Student: The target is trehalose 6-phosphate phosphatase from Roseobacteraceae.

Target sequence: MSLRPKKPAARHGLRGNCAGTTDGKMSTTNCPPIVRCNDHAFYLDLDGTLAEIVARPEQAMISAGMRGLITQLAAQTSGAVAIVSGRALADVDRVLHPLHLPVAGSHGQELRGAGPTDQGSARDGIDDDALHRITTFAARLGLLAERKPGSVALHYRSAPQHVAASRALIDSLVARDDRYRAIHGKMVSELALRACDKGTAIAALSKVAPFAGRVPVMIGDDVTDEDGFRMAQALGGLGIKIGTGPTDASHRLASVAALSDWLAALLCAQK

Starting binder: MSEELFNLLFEFLSEKIGMTRKTFERYRRKLIKEFKKYGITDEDDEETQKNYLGALAIAVNGDEELYFEFMEYYKKNR

Folding the sequences together gives this model.
């Protein structure tokens, strides 16, 4: 599998002007409207949305240009900009450096920057029995178990012959306890708390300053962002899907570069 | 998937957890559907098929120890 970023160069050249989103060059279908920043709150996925997908996740970073746009967006929204990511809080901060934003990390299990309840859900972790069974199974088969707030990931890239058994273990734990859900990715299967996702994170952040009372905009590229799109839209806002594929989002942009162009146009129109 | 390997797994599960043939065939059908979804066929080698049968042992009872016990049973009977 190729792990290099492979964004089409032609899409990078489709920048709109300050009159922007109505020109159709960003996408001929479902291009997001220019909204008033002082009435809206922005919830942004990180990987594949603000930062290009890279082979080594620890090497992910946002460009200086995108960092400047997010800084301006935060100013125009009076701080109503948050990151919603599967990454842990500390890792989000590393990718965003030197930006410091409200964050919903670890698929919504960690909340920071919106009030006194930032640390409230850390105690509802995966049951000790489930954790022990996954870590013991991993050790016996030479796999990696990664503990996160509210989830445990079983990585089988080192021994791909164990994909079916690994998925079966995670699915069996979900079948016996409806507090959990399975996340089956490429060479990884994860047991996660069902009650926490990007949608519930948006709902929680939207109840506190500076997000409260604002129309939510959720922007993301992956299947876990679909919960966020649905929640933002249920709250009267909009979802913006980055890239191709089926989506519940009301709007779409083609790429990270197209998102940069849209943000520039959005910010220009505020003046 | 080899009928010999499926019969070996059934014998193991019948002996270990009292599984009936009727119940086993229901789980077998589910597993075959999952195999098709991921492109796994009768043309895969025996080692690959064995690993997927071990996964079925986990799925039928939610007990990962059955995976490891089936692997020992397989070694003794193949």
């Amino acid at each position: 599998m190729s792990l290099r970023p492979k964004k089409p160069a032609a899409r990078h050249g489709l920048r709109g002007n300050c009159a922007g989103t109505t020109d159709g060059k960003m996408s001929t279908t479902n291009c997001p409207p220019i909204v008033r920043c002082n009435d809206h709150a922005f919830y942004l996925d990180l990987d594949g949305t603000l930062a290009e997908i890279v082979a080594r996740p620890e090497q992910a970073m946002i460009s200086a240009g995108m960092r400047g746009l997010i800084t301006q967006l935060a100013a125009q929204t009076s701080g109503a900009v948050a990151i919603v990511s599967g990454r842990a809080l500390a890792d989000v901060d590393r990718v965003l450096h030197p930006l410091h934003l409200p964050v919903a990390g670890s698929h919504g299990q960690e909340l920071r920057g919106a009030g006194p309840t930032d640390q409230g859900s850390a105690r509802d972790g995966i049951d000790d029995d489930a954790l022990h069974r996954i870590t013991t199974f991993a050790a016996r088969l030479g796999l990696l178990a990664e503990r996160k707030p509210g989830s445990v990931a079983l990585h089988y890239r080192s021994a791909p012959q164990h994909v079916a058994a690994s998925r079966a273990l995670i699915d069996s734990l979900v079948a016996r306890d409806d507090r959990y859900r399975a996340i089956h990715g490429k060479m990884v299967s994860e047991l996660a708390l069902r009650a926490c996702d990007k949608g519930t994170a948006i709902a929680a952040l939207s109840k506190v300053a500076p997000f409260a009372g604002r129309v939510p905009v959720m922007i993301g590229d992956d299947v876990t962002d679909e919960d966020g799109f649905r929640m933002a839209q249920a709250l009267g806002g909009l979802g913006i899907k980055i890239g191709t594929g089926p989506t519940d989002a009301s709007h779409r942009l083609a790429s990270v570069a197209a998102l940069s162009d849209w943000l520039a146009a959005l910010l220009c129109a505020q003046k | 998937m080899s009928e010999e390997l499926f019969n070996l797994l059934f014998e193991f599960l019948s002996e270990k957890i009292g599984m009936t043939r009727k119940t086993f065939e229901r789980y077998r059908r589910k597993l075959i559907k999952e195999f098709k979804k991921y492109g796994i066929t009768d043309e895969d080698d025996e080692e690959t098929q064995k690993n997927y049968l071990g996964a079925l042992a986990i799925a039928v009872n939610g007990d990962e120890e059955l995976y490891f016990e089936f692997m020992e049973y397989y070694k003794k009977n193949r």

Tutor: Every structure and every effect on binding here is a computational prediction, not a measurement.

Student: Is the binder with Arg29Asp + Asn51Leu predicted to improve on the starting design?

Tutor: Yes, and it becomes the current lead. In the binder's third helix, Asn51 only grazes target Gln161, whereas Leu51 packs against it, perhaps because leucine suits the nonpolar part of that side chain. Binder Tyr67 also gains packing with target His162. Position 29, in helix 2, has no consistent target contact either way, though its share in the gain cannot be separated.

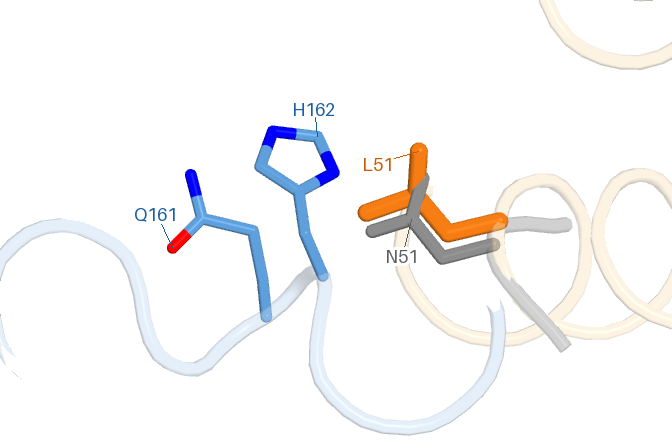
Asn51Leu near target Gln161 and His162, with the old side chain gray, the new one orange and target residues blue. The close-ups each come from a single predicted structure, whose polar contacts are dashed; the description keeps to bonds found in a majority of the models.

Student: Would Ile40Glu + Thr41Val + Ala59Met be expected to raise or lower binding relative to the current lead?

Tutor: Lower it, most likely. Binder loop positions 40 and 41 make no lasting target contact before or after, and Met59 in helix 3 just brushes target Ala168, as alanine does. Binder Tyr52 gains packing with target Val163, so the contacts don't explain the loss.

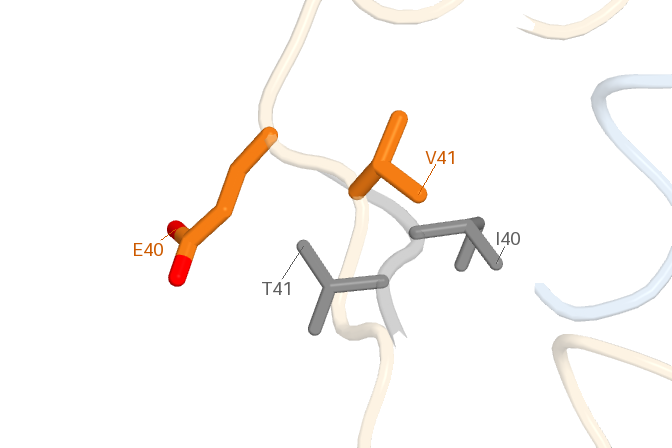
Ile40Glu + Thr41Val, with the old binder overlaid on the new pose and no target residue close enough to draw.

Student: Should Lys37Gln + Gly62His be considered a downgrade?

Tutor: Yes, a predicted downgrade. Gln37 removes a positive charge in helix 2 near target Arg167, which ought to ease repulsion. But the binder's loop residue Gly62 hydrogen-bonds through its backbone to target Arg133, and His62 trades that bond for packing against target Ser172. That may be a poor exchange.

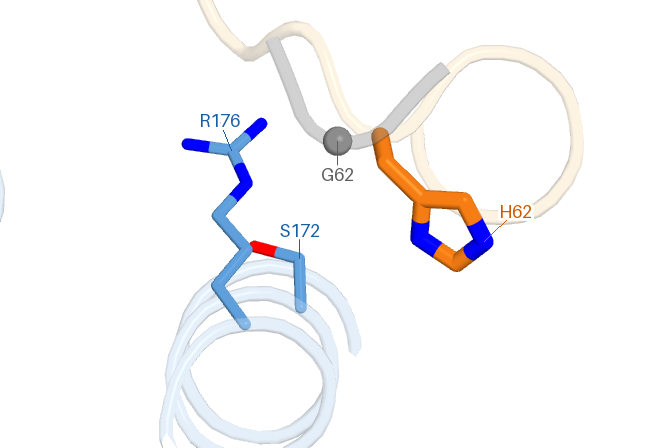
Gly62His beside target Ser172 and Arg176.

Student: With Tyr52Trp + Ile58Trp + Glu64Ile, would the complex be more or less stable?

Tutor: Far less stable, by prediction, with no reliable placement of the binder. In the current lead's helix 3, Tyr52 rests on target Ala164, and Ile58 on target Ala165 and Ala168. Glu64, in helix 4, forms a salt bridge with target Arg133 and packs against it, Phe137 and Leu169. Isoleucine cannot keep that charge pair, and the tryptophans may be too bulky.

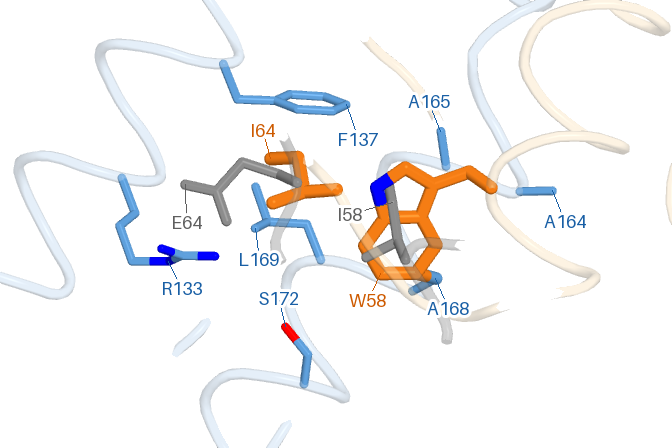
Glu64Ile + Ile58Trp among target residues including Arg133, Phe137, Ala165, Ala168 and Leu169.

Student: Before I order Ala55Val + Tyr67Val + Phe68Trp, does it hurt binding?

Tutor: Yes, predicted binding suffers badly, and the pose becomes uncertain. In the current lead, Ala55 of helix 3 sits against target Ala164 and Ala165. In helix 4, Tyr67 covers target Leu141, His162 and Ala165, while Phe68 covers target Phe137, Arg140 and Leu141. The mutations plausibly crowd positions 55 and 68 while removing the ring at 67 and its hydrogen bond to target His162.

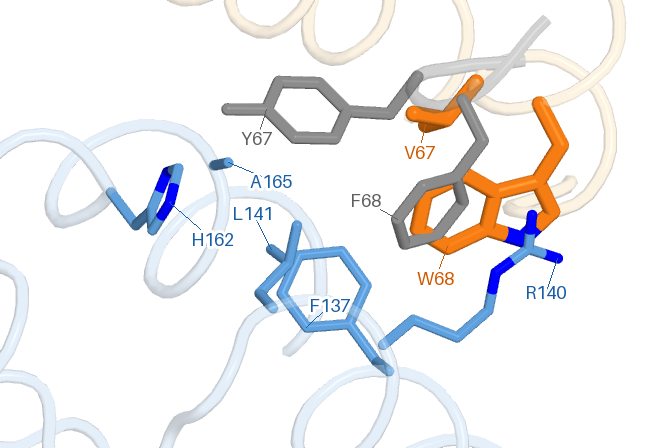
Phe68Trp + Tyr67Val with target Phe137, Arg140, Leu141, His162 and Ala165.

Student: Gain, loss or no change from Ala55Gln + Phe68Arg?

Tutor: A large predicted loss, without a trustworthy pose. Glutamine puts a long polar chain where a methyl group meets target Ala164 and Ala165. Arginine replaces a ring suited to target Phe137 and Leu141, and would bring positive charge near target Arg140. Either could be responsible.

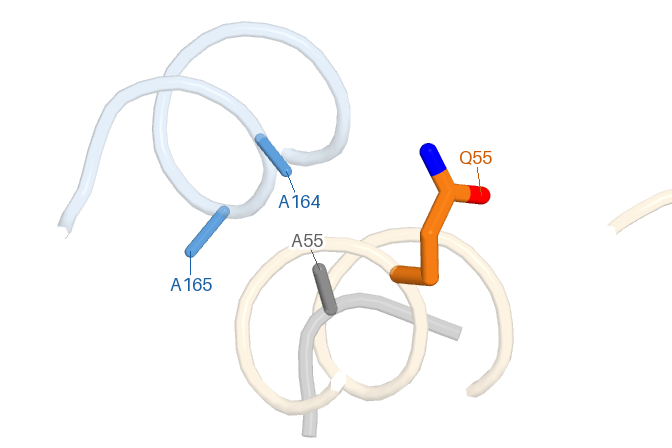
Ala55Gln, overlaid on the earlier design's pose, with target Ala164 and Ala165.

Student: Is Phe35Leu + Ile58Tyr + Glu64Leu predicted to be an improvement?

Tutor: No, a big step backward, and the new contacts cannot be read reliably. Binder Phe35, in helix 2, has no regular target contact in the current lead. Tyrosine may not fit where Ile58 meets target Ala165 and Ala168, and Leu64 cannot form the salt bridge to target Arg133. Positions 58 and 64 again change together, so their effects stay entangled.

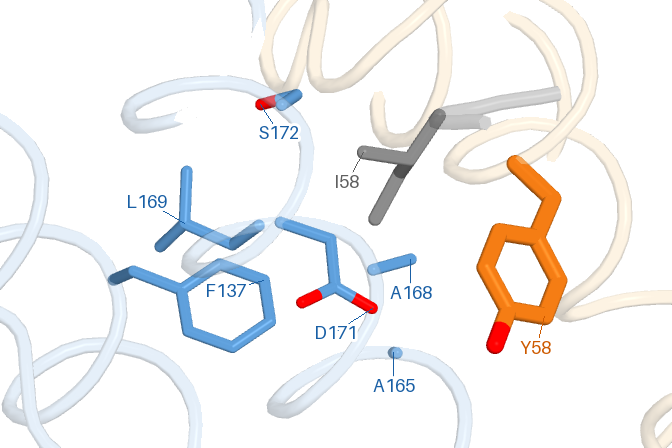
Ile58Tyr, overlaid on the earlier design's pose, with target residues including Phe137, Ala165 and Ala168.

Student: Would Tyr52Phe + Ala59Met + Asn61Ser be expected to raise or lower binding?

Tutor: Raise it, most likely, and these helix 3 mutations join the current lead. Phe52 keeps the packing against target Ala164 without a hydroxyl, Met59 still only skims target Ala168, and Ser61 drops a faint contact with target Arg176. Binder Tyr67 loses its hydrogen bond and packing with target His162, so the contacts offer no clear reason for the gain. Ala59Met also appears in an earlier losing design, and no single mutation earns the credit.

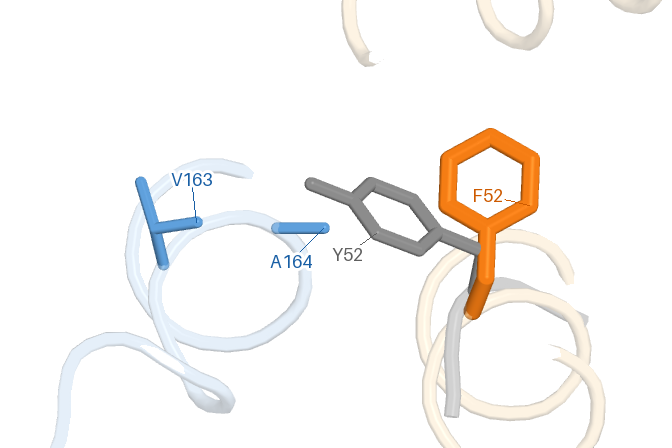
Tyr52Phe beside target Val163 and Ala164.

Student: Is Gly62Glu + Glu64Ile a downgrade from this lead?

Tutor: Yes, a severe predicted downgrade, leaving the binder's placement unresolved. Both original residues hold target Arg133, Gly62 through its backbone and Glu64 through a salt bridge and packing. A glutamate at 62 apparently cannot stand in for the one at 64.

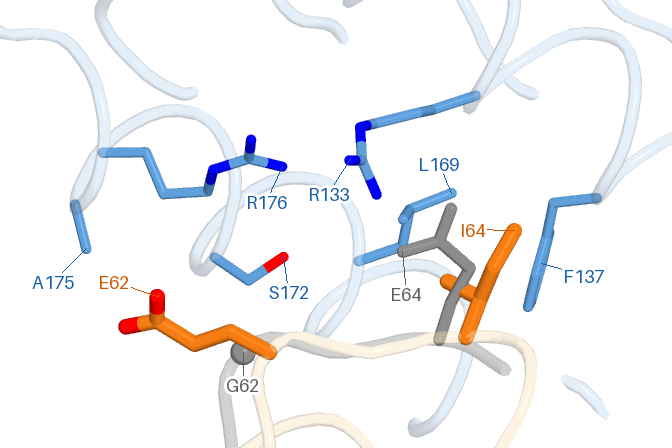
Glu64Ile + Gly62Glu with target residues including Arg133, Phe137, Leu169 and Arg176.

Student: Would Arg28Lys + Phe35Val + Gly54Leu make the complex more or less stable?

Tutor: Much less stable, as modelled. In helix 2, position 28 stays off the interface and Val35 gains a slight touch on target Ala164. In helix 3, Gly54 has no steady partner, while Leu54 reaches target Leu141 and Ala165. However, binder Phe52 loses its packing with target Ala164, and binder Glu64 with target Arg133. The leucine may act as a wedge.

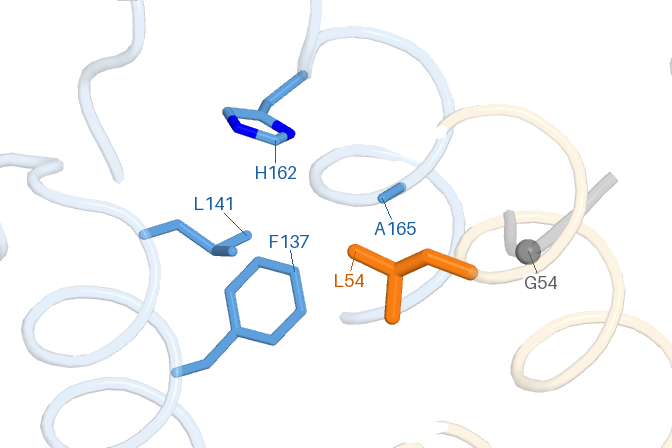
Gly54Leu with target Phe137, Leu141, His162 and Ala165.

Student: Before Ile40Glu + Gly54Leu goes on the order sheet, does it hurt binding?

Tutor: Yes, computed binding suffers greatly. Position 40 still doesn't engage the target. Leu54 again meets target Leu141 and Ala165, while binder Glu64 loses packing with target Arg133 and Leu169. The recurrence suggests that bulk at 54 buys new contact at the expense of the existing fit.

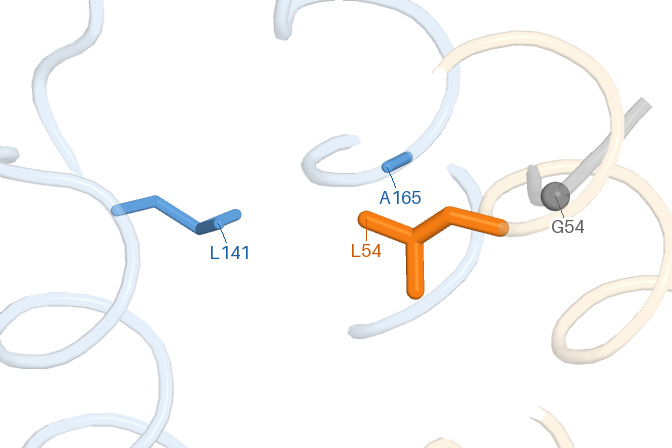
Gly54Leu beside target Leu141 and Ala165.

Student: Gain, loss or no change from Lys33Glu + Thr41Val + Val60Phe?

Tutor: Essentially no predicted change, so the current lead stays. These positions, in helix 2, a loop and helix 3, make no persistent target contact in either form. Elsewhere, binder Ile40 takes up packing with target Val163 and Ala164, which binder Tyr38 and Phe52 respectively lose, and binder Tyr67 regains its hydrogen bond to target His162. The shifts may cancel.

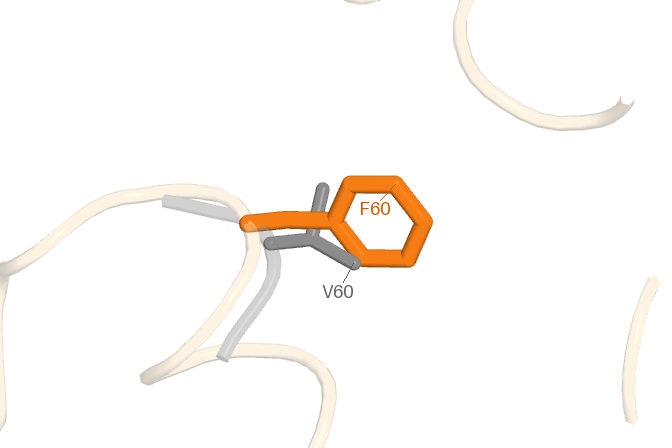
Val60Phe, with no target residue near enough to draw.

Student: Is Phe24Leu + Gly54Leu + Lys76Glu predicted to improve on the current lead?

Tutor: No, it is a long step backward. Positions 24 and 76, in helices 2 and 4, remain outside the interface. Leu54 presses on target Leu141 and Ala165, while packing disappears between binder Phe52 and target Ala164, and between binder Glu64 and target Arg133 and Leu169. Gly54Leu never appears alone, but similar losses with different companions make it the likely cause.

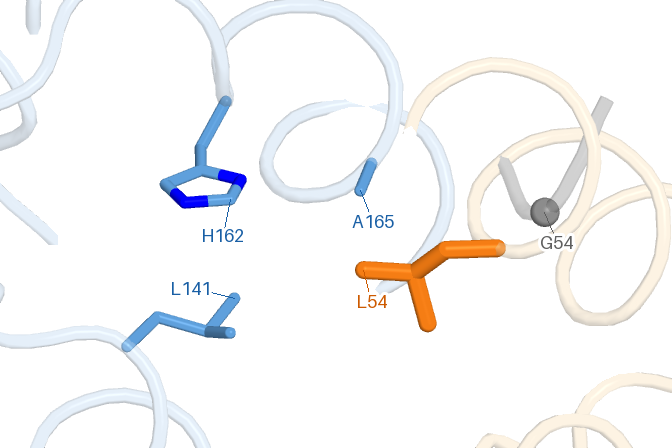
Gly54Leu with target Leu141, His162 and Ala165.

Student: Would Tyr38His + Phe68Met be expected to raise or lower binding?

Tutor: Lower it sharply, most likely. In helix 2, His38 keeps tyrosine's hydrogen bond to target Arg167 and its packing there and on Val163, but loses target Ala164. Met68 retains target Arg140 and Leu141 but loses Phe137, as does binder Ile58. The larger rings probably cover these nonpolar surfaces better.

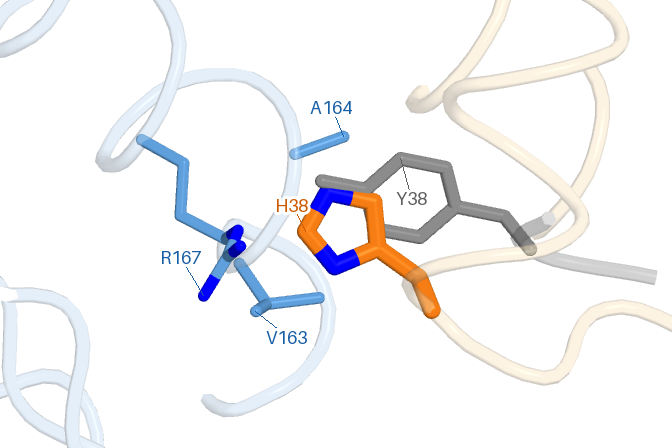
Tyr38His with target Val163, Ala164 and Arg167.

Student: Should Lys37Gln + Ala55Pro + Phe68Tyr count as a downgrade?

Tutor: Yes, a steep predicted downgrade with no dependable pose, despite removing the positive charge near target Arg167. Proline may distort helix 3 just where Ala55 meets target Ala164 and Ala165. Tyr68 adds a hydroxyl that could be costly to bury near target Phe137 and Leu141.

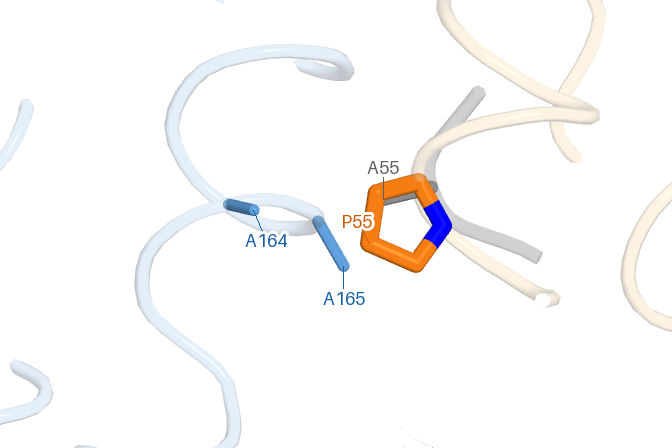
Ala55Pro beside target Ala164 and Ala165.

Student: With Asp29Arg + Leu51Asn + Leu56Ile, is the complex more or less stable?

Tutor: Less stable, in the prediction. This restores the starting residues at 29 and 51, and leucine's packing against target Gln161 gives way to glancing contacts with it and target His162. Neither 29 nor 56, in helix 3, engages the target before or after. That supports a role for Leu51 without isolating it.

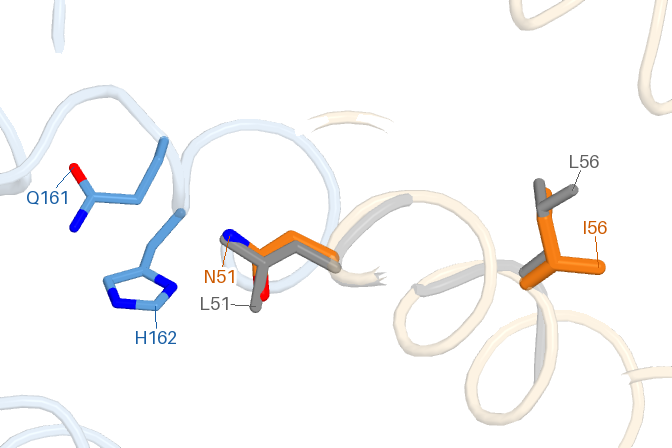
Leu51Asn + Leu56Ile with target Gln161 and His162.

Student: Before I order Gly62Asn + Phe68Val, does it hurt binding?

Tutor: Yes, predicted binding falls a long way. Asn62 keeps the backbone hydrogen bond to target Arg133 and adds packing with target Arg176, and binder Tyr67 regains its bond to target His162. But Val68 loses phenylalanine's hold on target Phe137, Arg140 and Leu141. Valine's short reach seems the likelier problem.

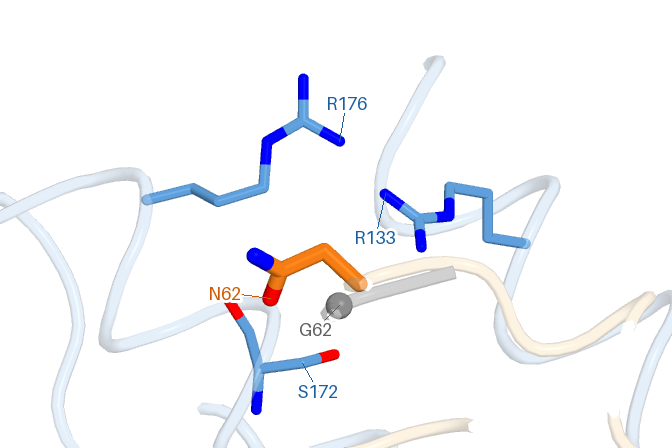
Gly62Asn with target Arg133, Ser172 and Arg176.

Student: Which design is best overall?

Tutor: The one carrying Arg29Asp + Asn51Leu + Tyr52Phe + Ala59Met + Asn61Ser. It is predicted to bind far better than the start, with a confidently modelled interface.

Final binder: MSEELFNLLFEFLSEKIGMTRKTFERYRDKLIKEFKKYGITDEDDEETQKLFLGALAIMVSGDEELYFEFMEYYKKNR

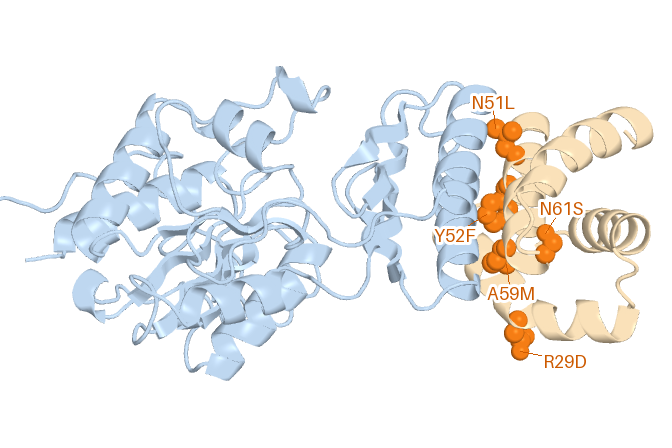
The whole final complex, with the target pale blue, the binder pale orange and side chains that differ from the start as orange spheres.

Student: What does this target want from a binder?

Tutor: The predictions favor a close nonpolar fit edged by polar contacts, although each preference is inferred from mutations made in groups. Along the target helix bearing Val163, Ala164, Ala165 and Ala168, they favor a binder with small Gly54 and Ala55, medium-sized Ile58, and aromatic Tyr38 and Phe52, with Tyr38 also hydrogen-bonding to target Arg167. Binder Leu51 extends the packing to target Gln161. Binder Phe68 supplies a plain ring for target Phe137 and Leu141, and Tyr67 another ring for target Leu141 and Ala165.

They also favor keeping binder Glu64 paired with target Arg133, alongside the backbone bond from Gly62. Binder Glu65 pairs with target Arg140, though no design tests it. They disfavor designs with bulk at 54, larger residues or proline at 55, big aromatics at 58, a nonpolar residue at 64, or any of the replacements tried for Gly62 and Phe68.